The site on this DUF982 domain-containing protein from Paracoccaceae posed a mixed chemical problem: acidic and basic side chains lay among aromatic and small nonpolar ones, spread over helices, strands and loops. The binder was an antibody Fv, numbered here sequentially along each chain. All structures and outcomes were computed predictions, not laboratory measurements.

Target: MMELNWGKPLTYVVSRDGDTKKFTTIEQARYWLHARWPVANQHRDQAIAQVDAAMDCLTPVDAARLAFIRAARSAGFRPADGETGQAMTA

Starting design: VH: QVQLQQSGPRLVRPSQTLSLTCAISGDSVSSSRSDWSWIRQSPSRGLEWLGRTGYIIPPNNYYAVSVKSRITVNPDTSRNQFTLQLNSVTPEDTALYYCAREKVDFDTDEVTIYWGQGTLVTVSS VL: QSALTQPASVSGSPGQSITISCTGTSSDVRRLDVVSWYQQHPDKAPKVLLYDVKKRPSGVSSRFSGSKSGNTASLTISGLQAEDQADYHCSSQLAVERLVFGGGTKLTVL

Structure prediction before any mutation:
Amino acid sequence: MMELNWGKPLTYVVSRDGDTKKFTTIEQARYWLHARWPVANQHRDQAIAQVDAAMDCLTPVDAARLAFIRAARSAGFRPADGETGQAMTA
Amino acid sequence: QVQLQQSGPRLVRPSQTLSLTCAISGDSVSSSRSDWSWIRQSPSRGLEWLGRTGYIIPPNNYYAVSVKSRITVNPDTSRNQFTLQLNSVTPEDTALYYCAREKVDFDTDEVTIYWGQGTLVTVSS
Amino acid sequence: QSALTQPASVSGSPGQSITISCTGTSSDVRRLDVVSWYQQHPDKAPKVLLYDVKKRPSGVSSRFSGSKSGNTASLTISGLQAEDQADYHCSSQLAVERLVFGGGTKLTVL
Repeated sequence: MMELNWGKPLTYVVSRDGDTKKFTTIEQARYWLHARWPVANQHRDQAIAQVDAAMDCLTPVDAARLAFIRAARSAGFRPADGETGQAMTA
Repeated sequence: QVQLQQSGPRLVRPSQTLSLTCAISGDSVSSSRSDWSWIRQSPSRGLEWLGRTGYIIPPNNYYAVSVKSRITVNPDTSRNQFTLQLNSVTPEDTALYYCAREKVDFDTDEVTIYWGQGTLVTVSS
Repeated sequence: QSALTQPASVSGSPGQSITISCTGTSSDVRRLDVVSWYQQHPDKAPKVLLYDVKKRPSGVSSRFSGSKSGNTASLTISGLQAEDQADYHCSSQLAVERLVFGGGTKLTVL
């Protein structure tokens, strides 16, 4: 089974203090869903199922990515820009 | 540096409620980067996680299935402490009870855990 | 709950390497990815040695290493020392509401 990046990284604000987390691989997403997820709800359960199925090569990685986005939203995570300032974006 | 100071009765009668308190210094019970847990240890069942309360996003309480019908873990921001209430205790609840803080670094996923000193609670008639 | 199984005891001599196993015992333990190891000396609270299978917190000796294969995680202690004599516990976060510990392993240093 080969590890696959799931496309463009997903970065979220994951705390009230504005901490951010960047998710670049399906394995990182799986780890957070299992160990660091702030809620236990239907969207989390669906994301775990899709991530596990994708890691077993039973479903597309894109399906797991979409399920993770829904789970992150239902957990209160908000999409974020990077914290590193860059002059060319000013 | 964080310190956890446990207090509560050491003898509880069957069918009563076991109540323990964990006072925090060097951190805030409402910190968005820390979760607050109760764990117990007995010779017959070893270490058992009982539940946690936390303030990441959103604030959440999670309880172990084995006790979730009887347990409450509550933060108290005004006293900077958190409590365990375990209802309807039996002698099988006799154990050494620990409170613990788990702090997570969101960049590295590094976990640091600090445990209180432990409180031995005996449940007997 | 017996979701994780450890040997009750292991022993070794100073300077040797020993390995303690932690095995998932149910069908819902397919990937043992979120595993921690704790050292507990008598009358003291457990101290974390490893998290996420093999990551060491700051201040933990490199003599402690971790690995996994399938549903079995392993703690290896190299260069065994007298102060390593303690109880060792594995744990796994199987779900946000389900953190389980193994039964513990008593390590004796001869």

Each candidate was compared with the parent, meaning the best design up to that point.

There was reason to expect that heavy F106L would weaken binding. In CDR-H3, Phe106 had rested against the target's Val14, Ser15, Asp19 and Trp32. The candidate could not be placed reliably, but leucine probably covered less of that patch than the ring.

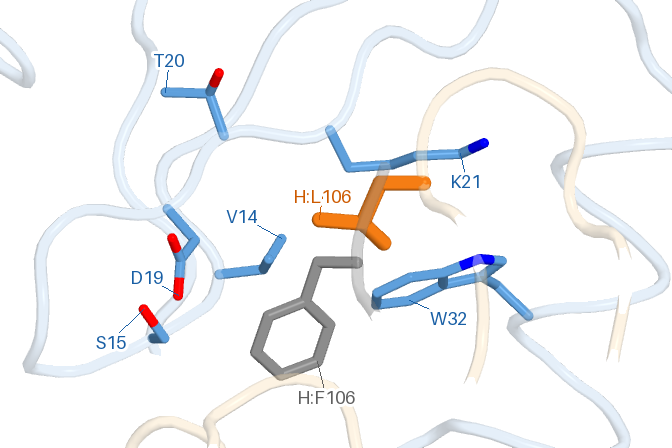
Heavy F106L, with the old side chain gray, the new one orange, and target residues including Val14, Asp19 and Trp32 blue. Throughout, dashed lines are the polar contacts of just the one model drawn; the discussion ignores those that don't recur across predictions.

For light R31V, the predicted verdict was an impaired binder. This CDR-L1 arginine had lain against target Arg30, despite their like charges, and formed a salt bridge with target Asp56. No trustworthy pose emerged, though losing the bridge and packing plausibly outweighed any relief from repulsion.

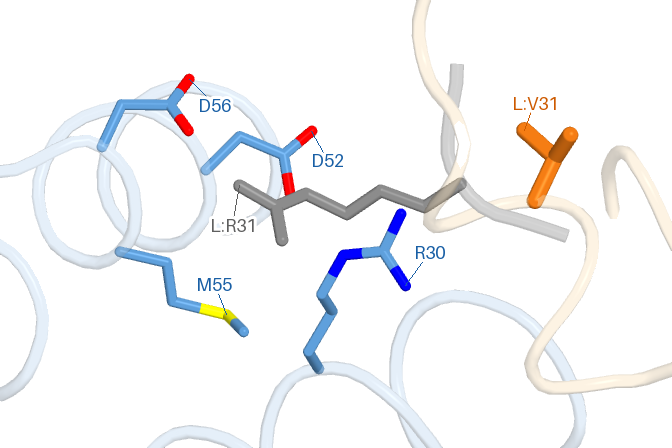
Light R31V laid onto the parent's pose, near target Arg30, Asp52, Met55 and Asp56.

The heavy S32L candidate was modelled to associate less readily than the parent. Ser32 in CDR-H1 had hydrogen-bonded to target Asp17. The new geometry was uncertain, but a leucine side chain has no donor to offer a carboxylate.

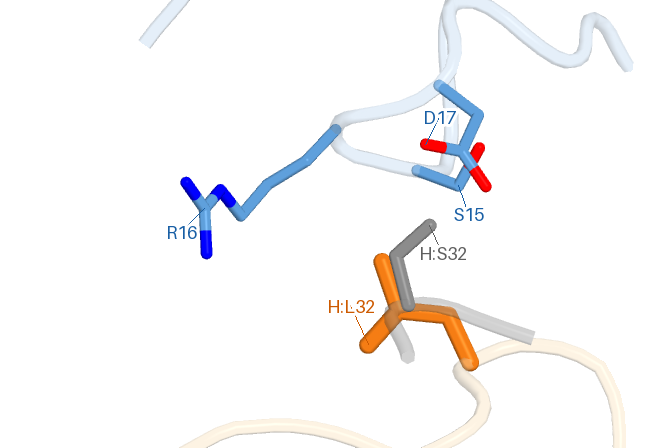
Heavy S32L beside target Ser15, Arg16 and Asp17.

Heavy F106V was expected to make binding weaker. Its pose was unresolved, but valine is even shorter than leucine, and the two results suggested that spanning target Val14 and Trp32 took a large, perhaps aromatic, side chain.

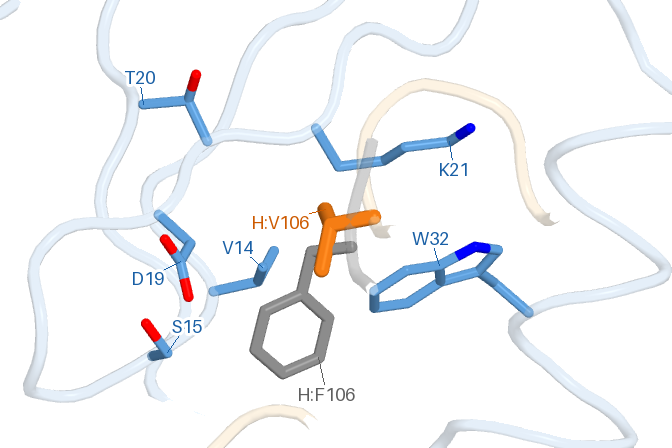
Heavy F106V with target Val14, Ser15, Asp19 and Trp32.

Heavy R33S received a computed verdict of impaired binding. Arg33 in CDR-H1 had paired with target Asp19. Serine has neither the charge nor the reach for that salt bridge, a likely explanation although no dependable structure supported it.

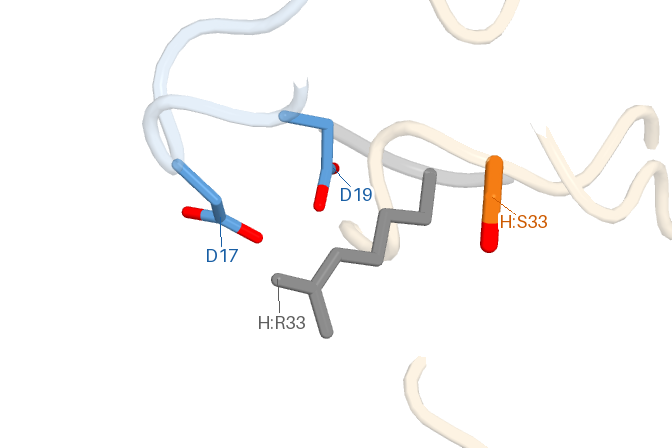
Heavy R33S near target Asp17 and Asp19.

With light Q93D, predicted association was poorer than the parent's. Gln93 in CDR-L3 had sat against target Ala35. Aspartate's placement was unclear, but a shorter, charged side chain may have been a poor neighbour for that methyl group.

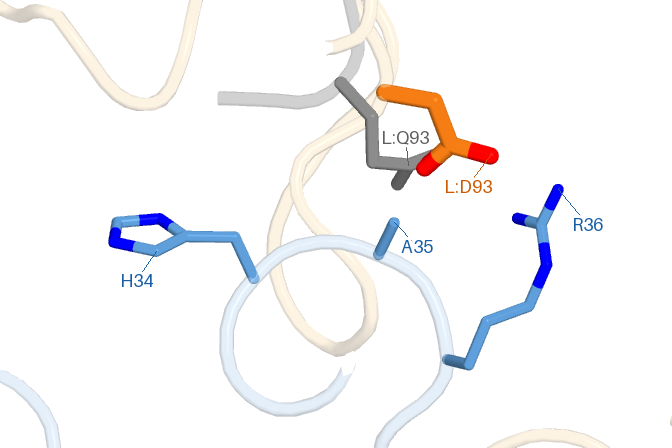
Light Q93D laid onto the parent's pose, beside target His34, Ala35 and Arg36.

Weaker binding was also expected from heavy I56T. Ile56 in CDR-H2 had only grazed target Val14 and Arg16, and the candidate had no reliable pose, so the contacts did not explain the loss.

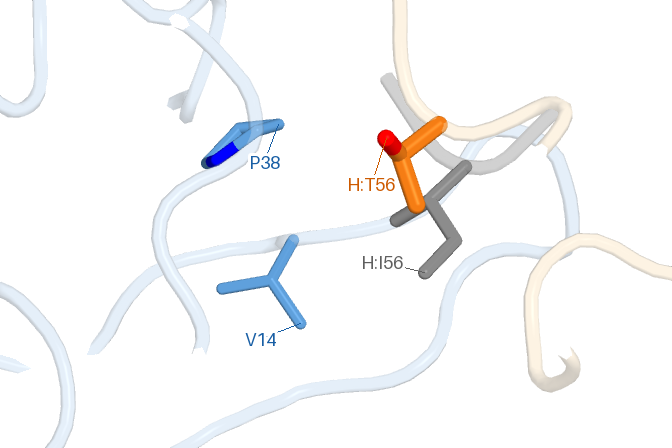
Heavy I56T with target Val14 and Pro38.

For light D52W, the predicted verdict was a roughly equivalent binder. The CDR-L2 aspartate had both touched and hydrogen-bonded to target Tyr31, whereas tryptophan kept only the packing. Elsewhere, heavy Asp35 gained a salt bridge to target Arg36, and light Val34 lost contact with target Ala35. These changes may have cancelled out, and the replacement was not kept.

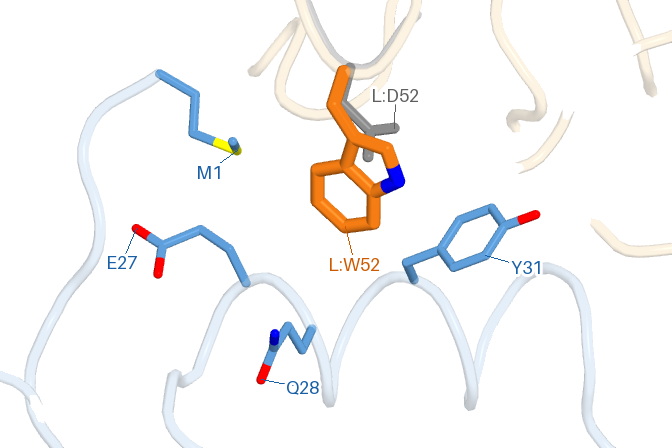
Light D52W, with the parent laid onto the new pose, near target Glu27, Gln28 and Tyr31.

The light R31N candidate was predicted to associate less readily than the parent. It gave no firm pose, but asparagine, like valine, could not supply arginine's salt bridge to target Asp56. Polarity alone apparently did not substitute for length and positive charge.

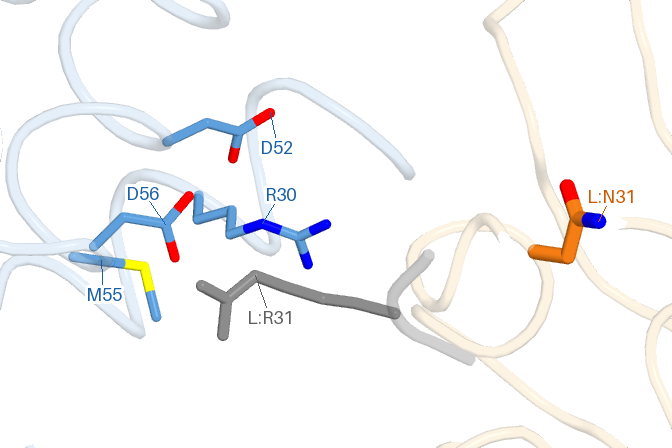
Light R31N laid onto the parent's pose, near target Arg30, Asp52, Met55 and Asp56.

There was reason to expect weaker binding from heavy I57D. Ile57 in CDR-H2 had nestled against target Val14, Ser15, Arg16 and Gly76. The new arrangement was uncertain, but aspartate probably gave up nonpolar packing that the nearby arginine's charge could not repay.

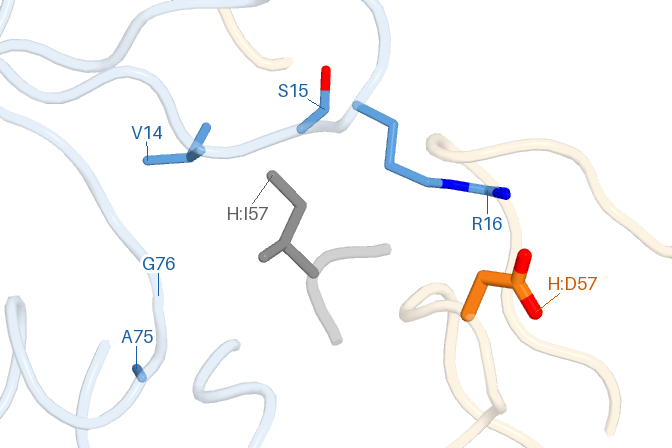
Heavy I57D laid onto the parent's pose, with target Val14, Ser15, Arg16 and Gly76.

For heavy V104Y, the computed verdict was an improved binder. Val104 in CDR-H3 had touched only target Arg36. Tyrosine kept that contact and also reached target Trp32, packing against it and forming a hydrogen bond. A ring with a polar tip plausibly suited these flat, nitrogen-bearing neighbours.

The light chain adjusted too: the backbones of Leu94 and Val96 gained hydrogen bonds to target His34, and Glu97 formed a salt bridge with target Arg44, which Val96 no longer touched. Heavy Asp109 lost its contacts with target Tyr31 and Trp32. This candidate became the parent.

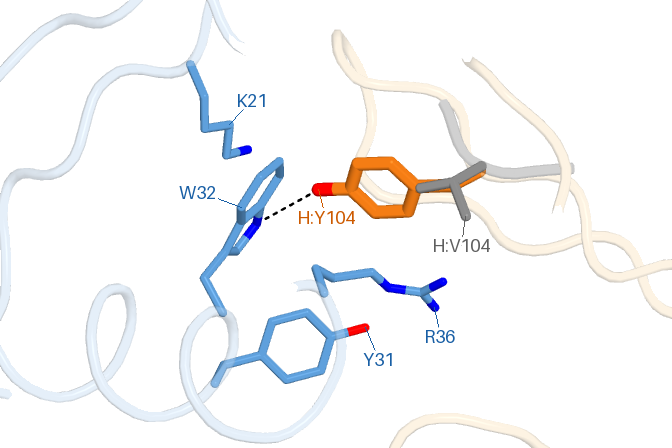
Heavy V104Y among target Lys21, Tyr31, Trp32 and Arg36.

Light A95N was modelled to associate less readily than the new parent. Ala95 in CDR-L3 had merely brushed target His34. With the candidate's pose in doubt, the contacts offered no clear cause.

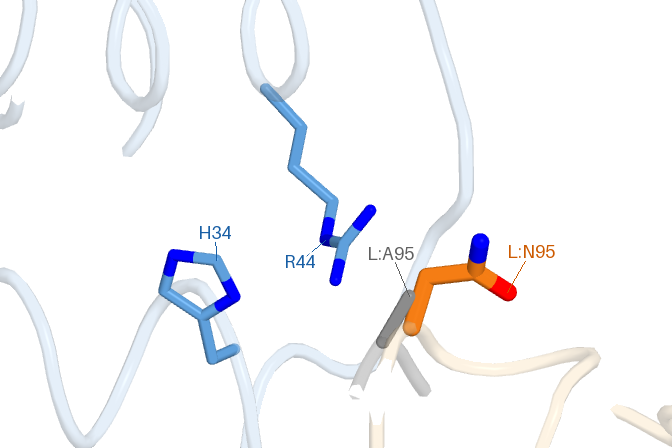
Light A95N near target His34 and Arg44.

Light A95S was likewise expected to weaken binding. Serine made no consistent target contact. Light Val96 lost its backbone hydrogen bond to target His34 and its packing against target Trp37, while light Arg30 lost a salt bridge to target Asp56. Both larger, polar replacements may have disturbed a loop shape that alanine allowed.

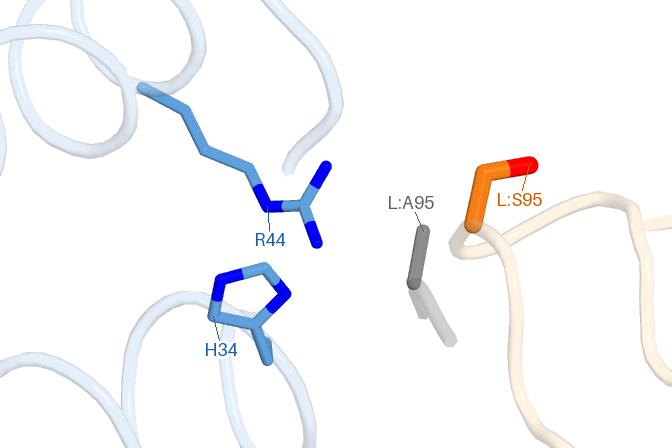
Light A95S near target His34 and Arg44.

For light L94W, the predicted verdict was a severely impaired binder. Leu94 in CDR-L3 had hydrogen-bonded to target His34 through its backbone. Tryptophan could in principle do the same, so its bulk may have displaced the loop, though no credible pose was available to check.

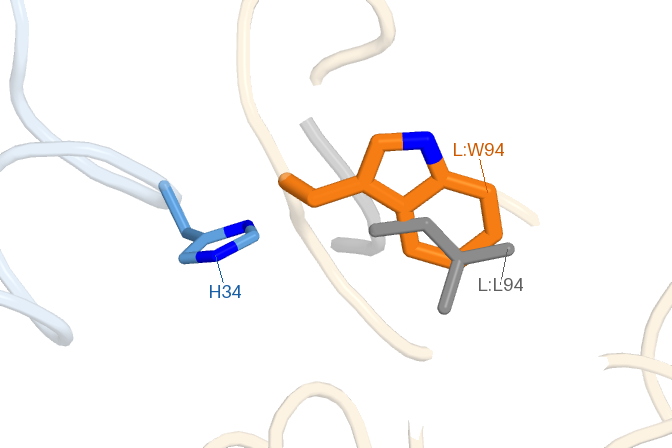
Light L94W laid onto the parent's pose, beside target His34.

The heavy V111D candidate was computed to associate less readily than the parent. Val111 in CDR-H3 had scarcely reached target Arg36. Aspartate packed against target Tyr31 and Arg36, hydrogen-bonding to the first and forming a salt bridge with the second. Heavy Asp35 also paired with that arginine, and heavy Ser32 gained hydrogen bonds to target Ser15 and Asp19.

However, the salt bridges from heavy Glu102 to target Arg36 and from light Arg30 to target Asp56 disappeared, as did light Arg31's contact with target Met55. The added carboxylate may have displaced an existing partner while paying to shed its water.

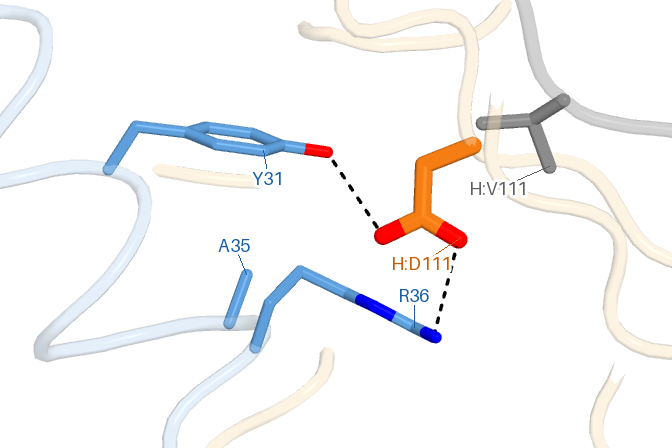
Heavy V111D with target Tyr31, Ala35 and Arg36.

There was reason to expect that heavy G54L would make binding much stronger. Gly54 in CDR-H2 had made no lasting target contact, whereas leucine lay against target Pro38, probably filling empty space beside the nonpolar ring. Light Gln93 exchanged its packing against target Ala35 for hydrogen bonds to the backbone of target His34 and Ala35, while light Val96 lost its contacts with target His34 and Trp37. The replacement was carried forward alongside V104Y.

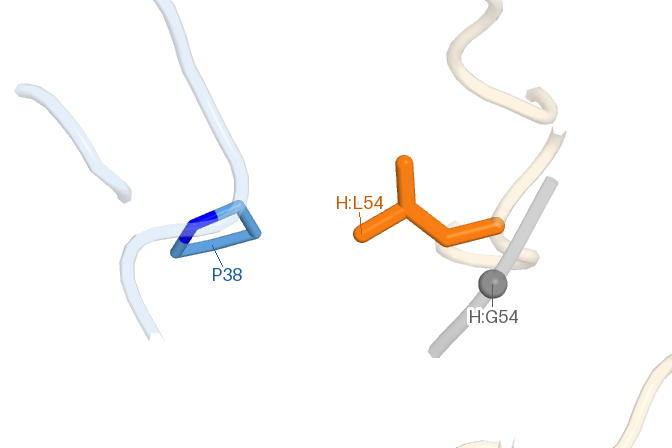
Heavy G54L beside target Pro38.

For heavy Y104V, the predicted verdict was a greatly impaired binder. In this parent, Tyr104 had packed against target Trp32 and Arg36, and valine retained only the latter. Also lost were the links from light Arg30, Arg31 and Gln93 to target Asp56, Met55 and His34, respectively. The ring's reach apparently still mattered with heavy Leu54 present, and tyrosine stayed.

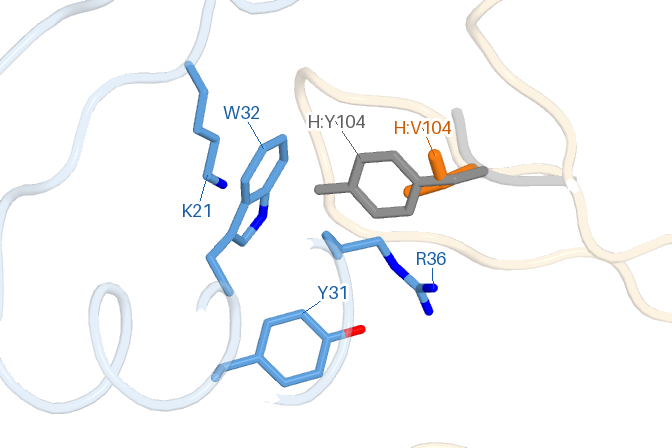
Heavy Y104V among target Lys21, Tyr31, Trp32 and Arg36.

The best design overall carried heavy V104Y and G54L. It had a confidently modelled interface and was predicted to bind far better than the start.

Final design: VH: QVQLQQSGPRLVRPSQTLSLTCAISGDSVSSSRSDWSWIRQSPSRGLEWLGRTLYIIPPNNYYAVSVKSRITVNPDTSRNQFTLQLNSVTPEDTALYYCAREKYDFDTDEVTIYWGQGTLVTVSS VL: QSALTQPASVSGSPGQSITISCTGTSSDVRRLDVVSWYQQHPDKAPKVLLYDVKKRPSGVSSRFSGSKSGNTASLTISGLQAEDQADYHCSSQLAVERLVFGGGTKLTVL

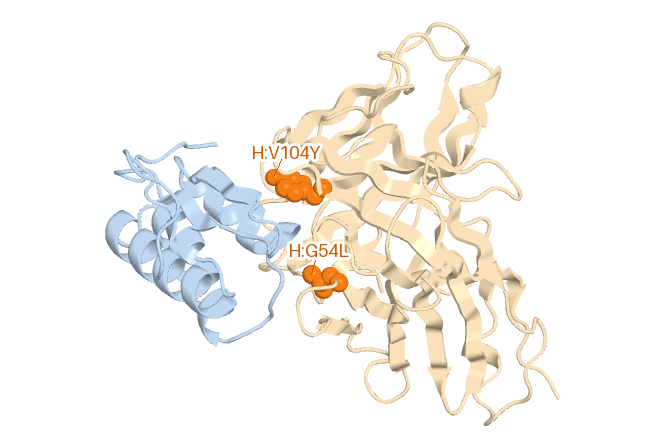
The whole final complex, with the target pale blue, the binder pale orange, and the side chains from heavy G54L and V104Y as orange spheres.

The predictions favored large rings at heavy 104 and 106, tyrosine and phenylalanine respectively, around target Trp32. In CDR-H2 they favored aliphatic side chains: Leu54 against target Pro38, Ile57 against target Arg16, and Ile56 for less obvious reasons. Among polar residues, they favored keeping heavy Ser32 and Arg33 opposite target Asp17 and Asp19, light Arg31 opposite target Asp52 and Asp56, and neutral light Gln93 beside the backbone of target His34 and Ala35. Heavy Tyr62 along target Pro38 to Ala40 also formed part of the modelled interface, as did acidic partners for target Lys21, Arg30, Arg36 and Arg44, although none of these was varied.

The predictions disfavored shrinking the heavy-chain rings, removing those arginines, enlarging light Leu94 or Ala95, and putting aspartate at heavy 57, heavy 111 or light 93. Overall, they favored extending the packing around target Trp32 and Pro38 while preserving the surrounding charge pairs.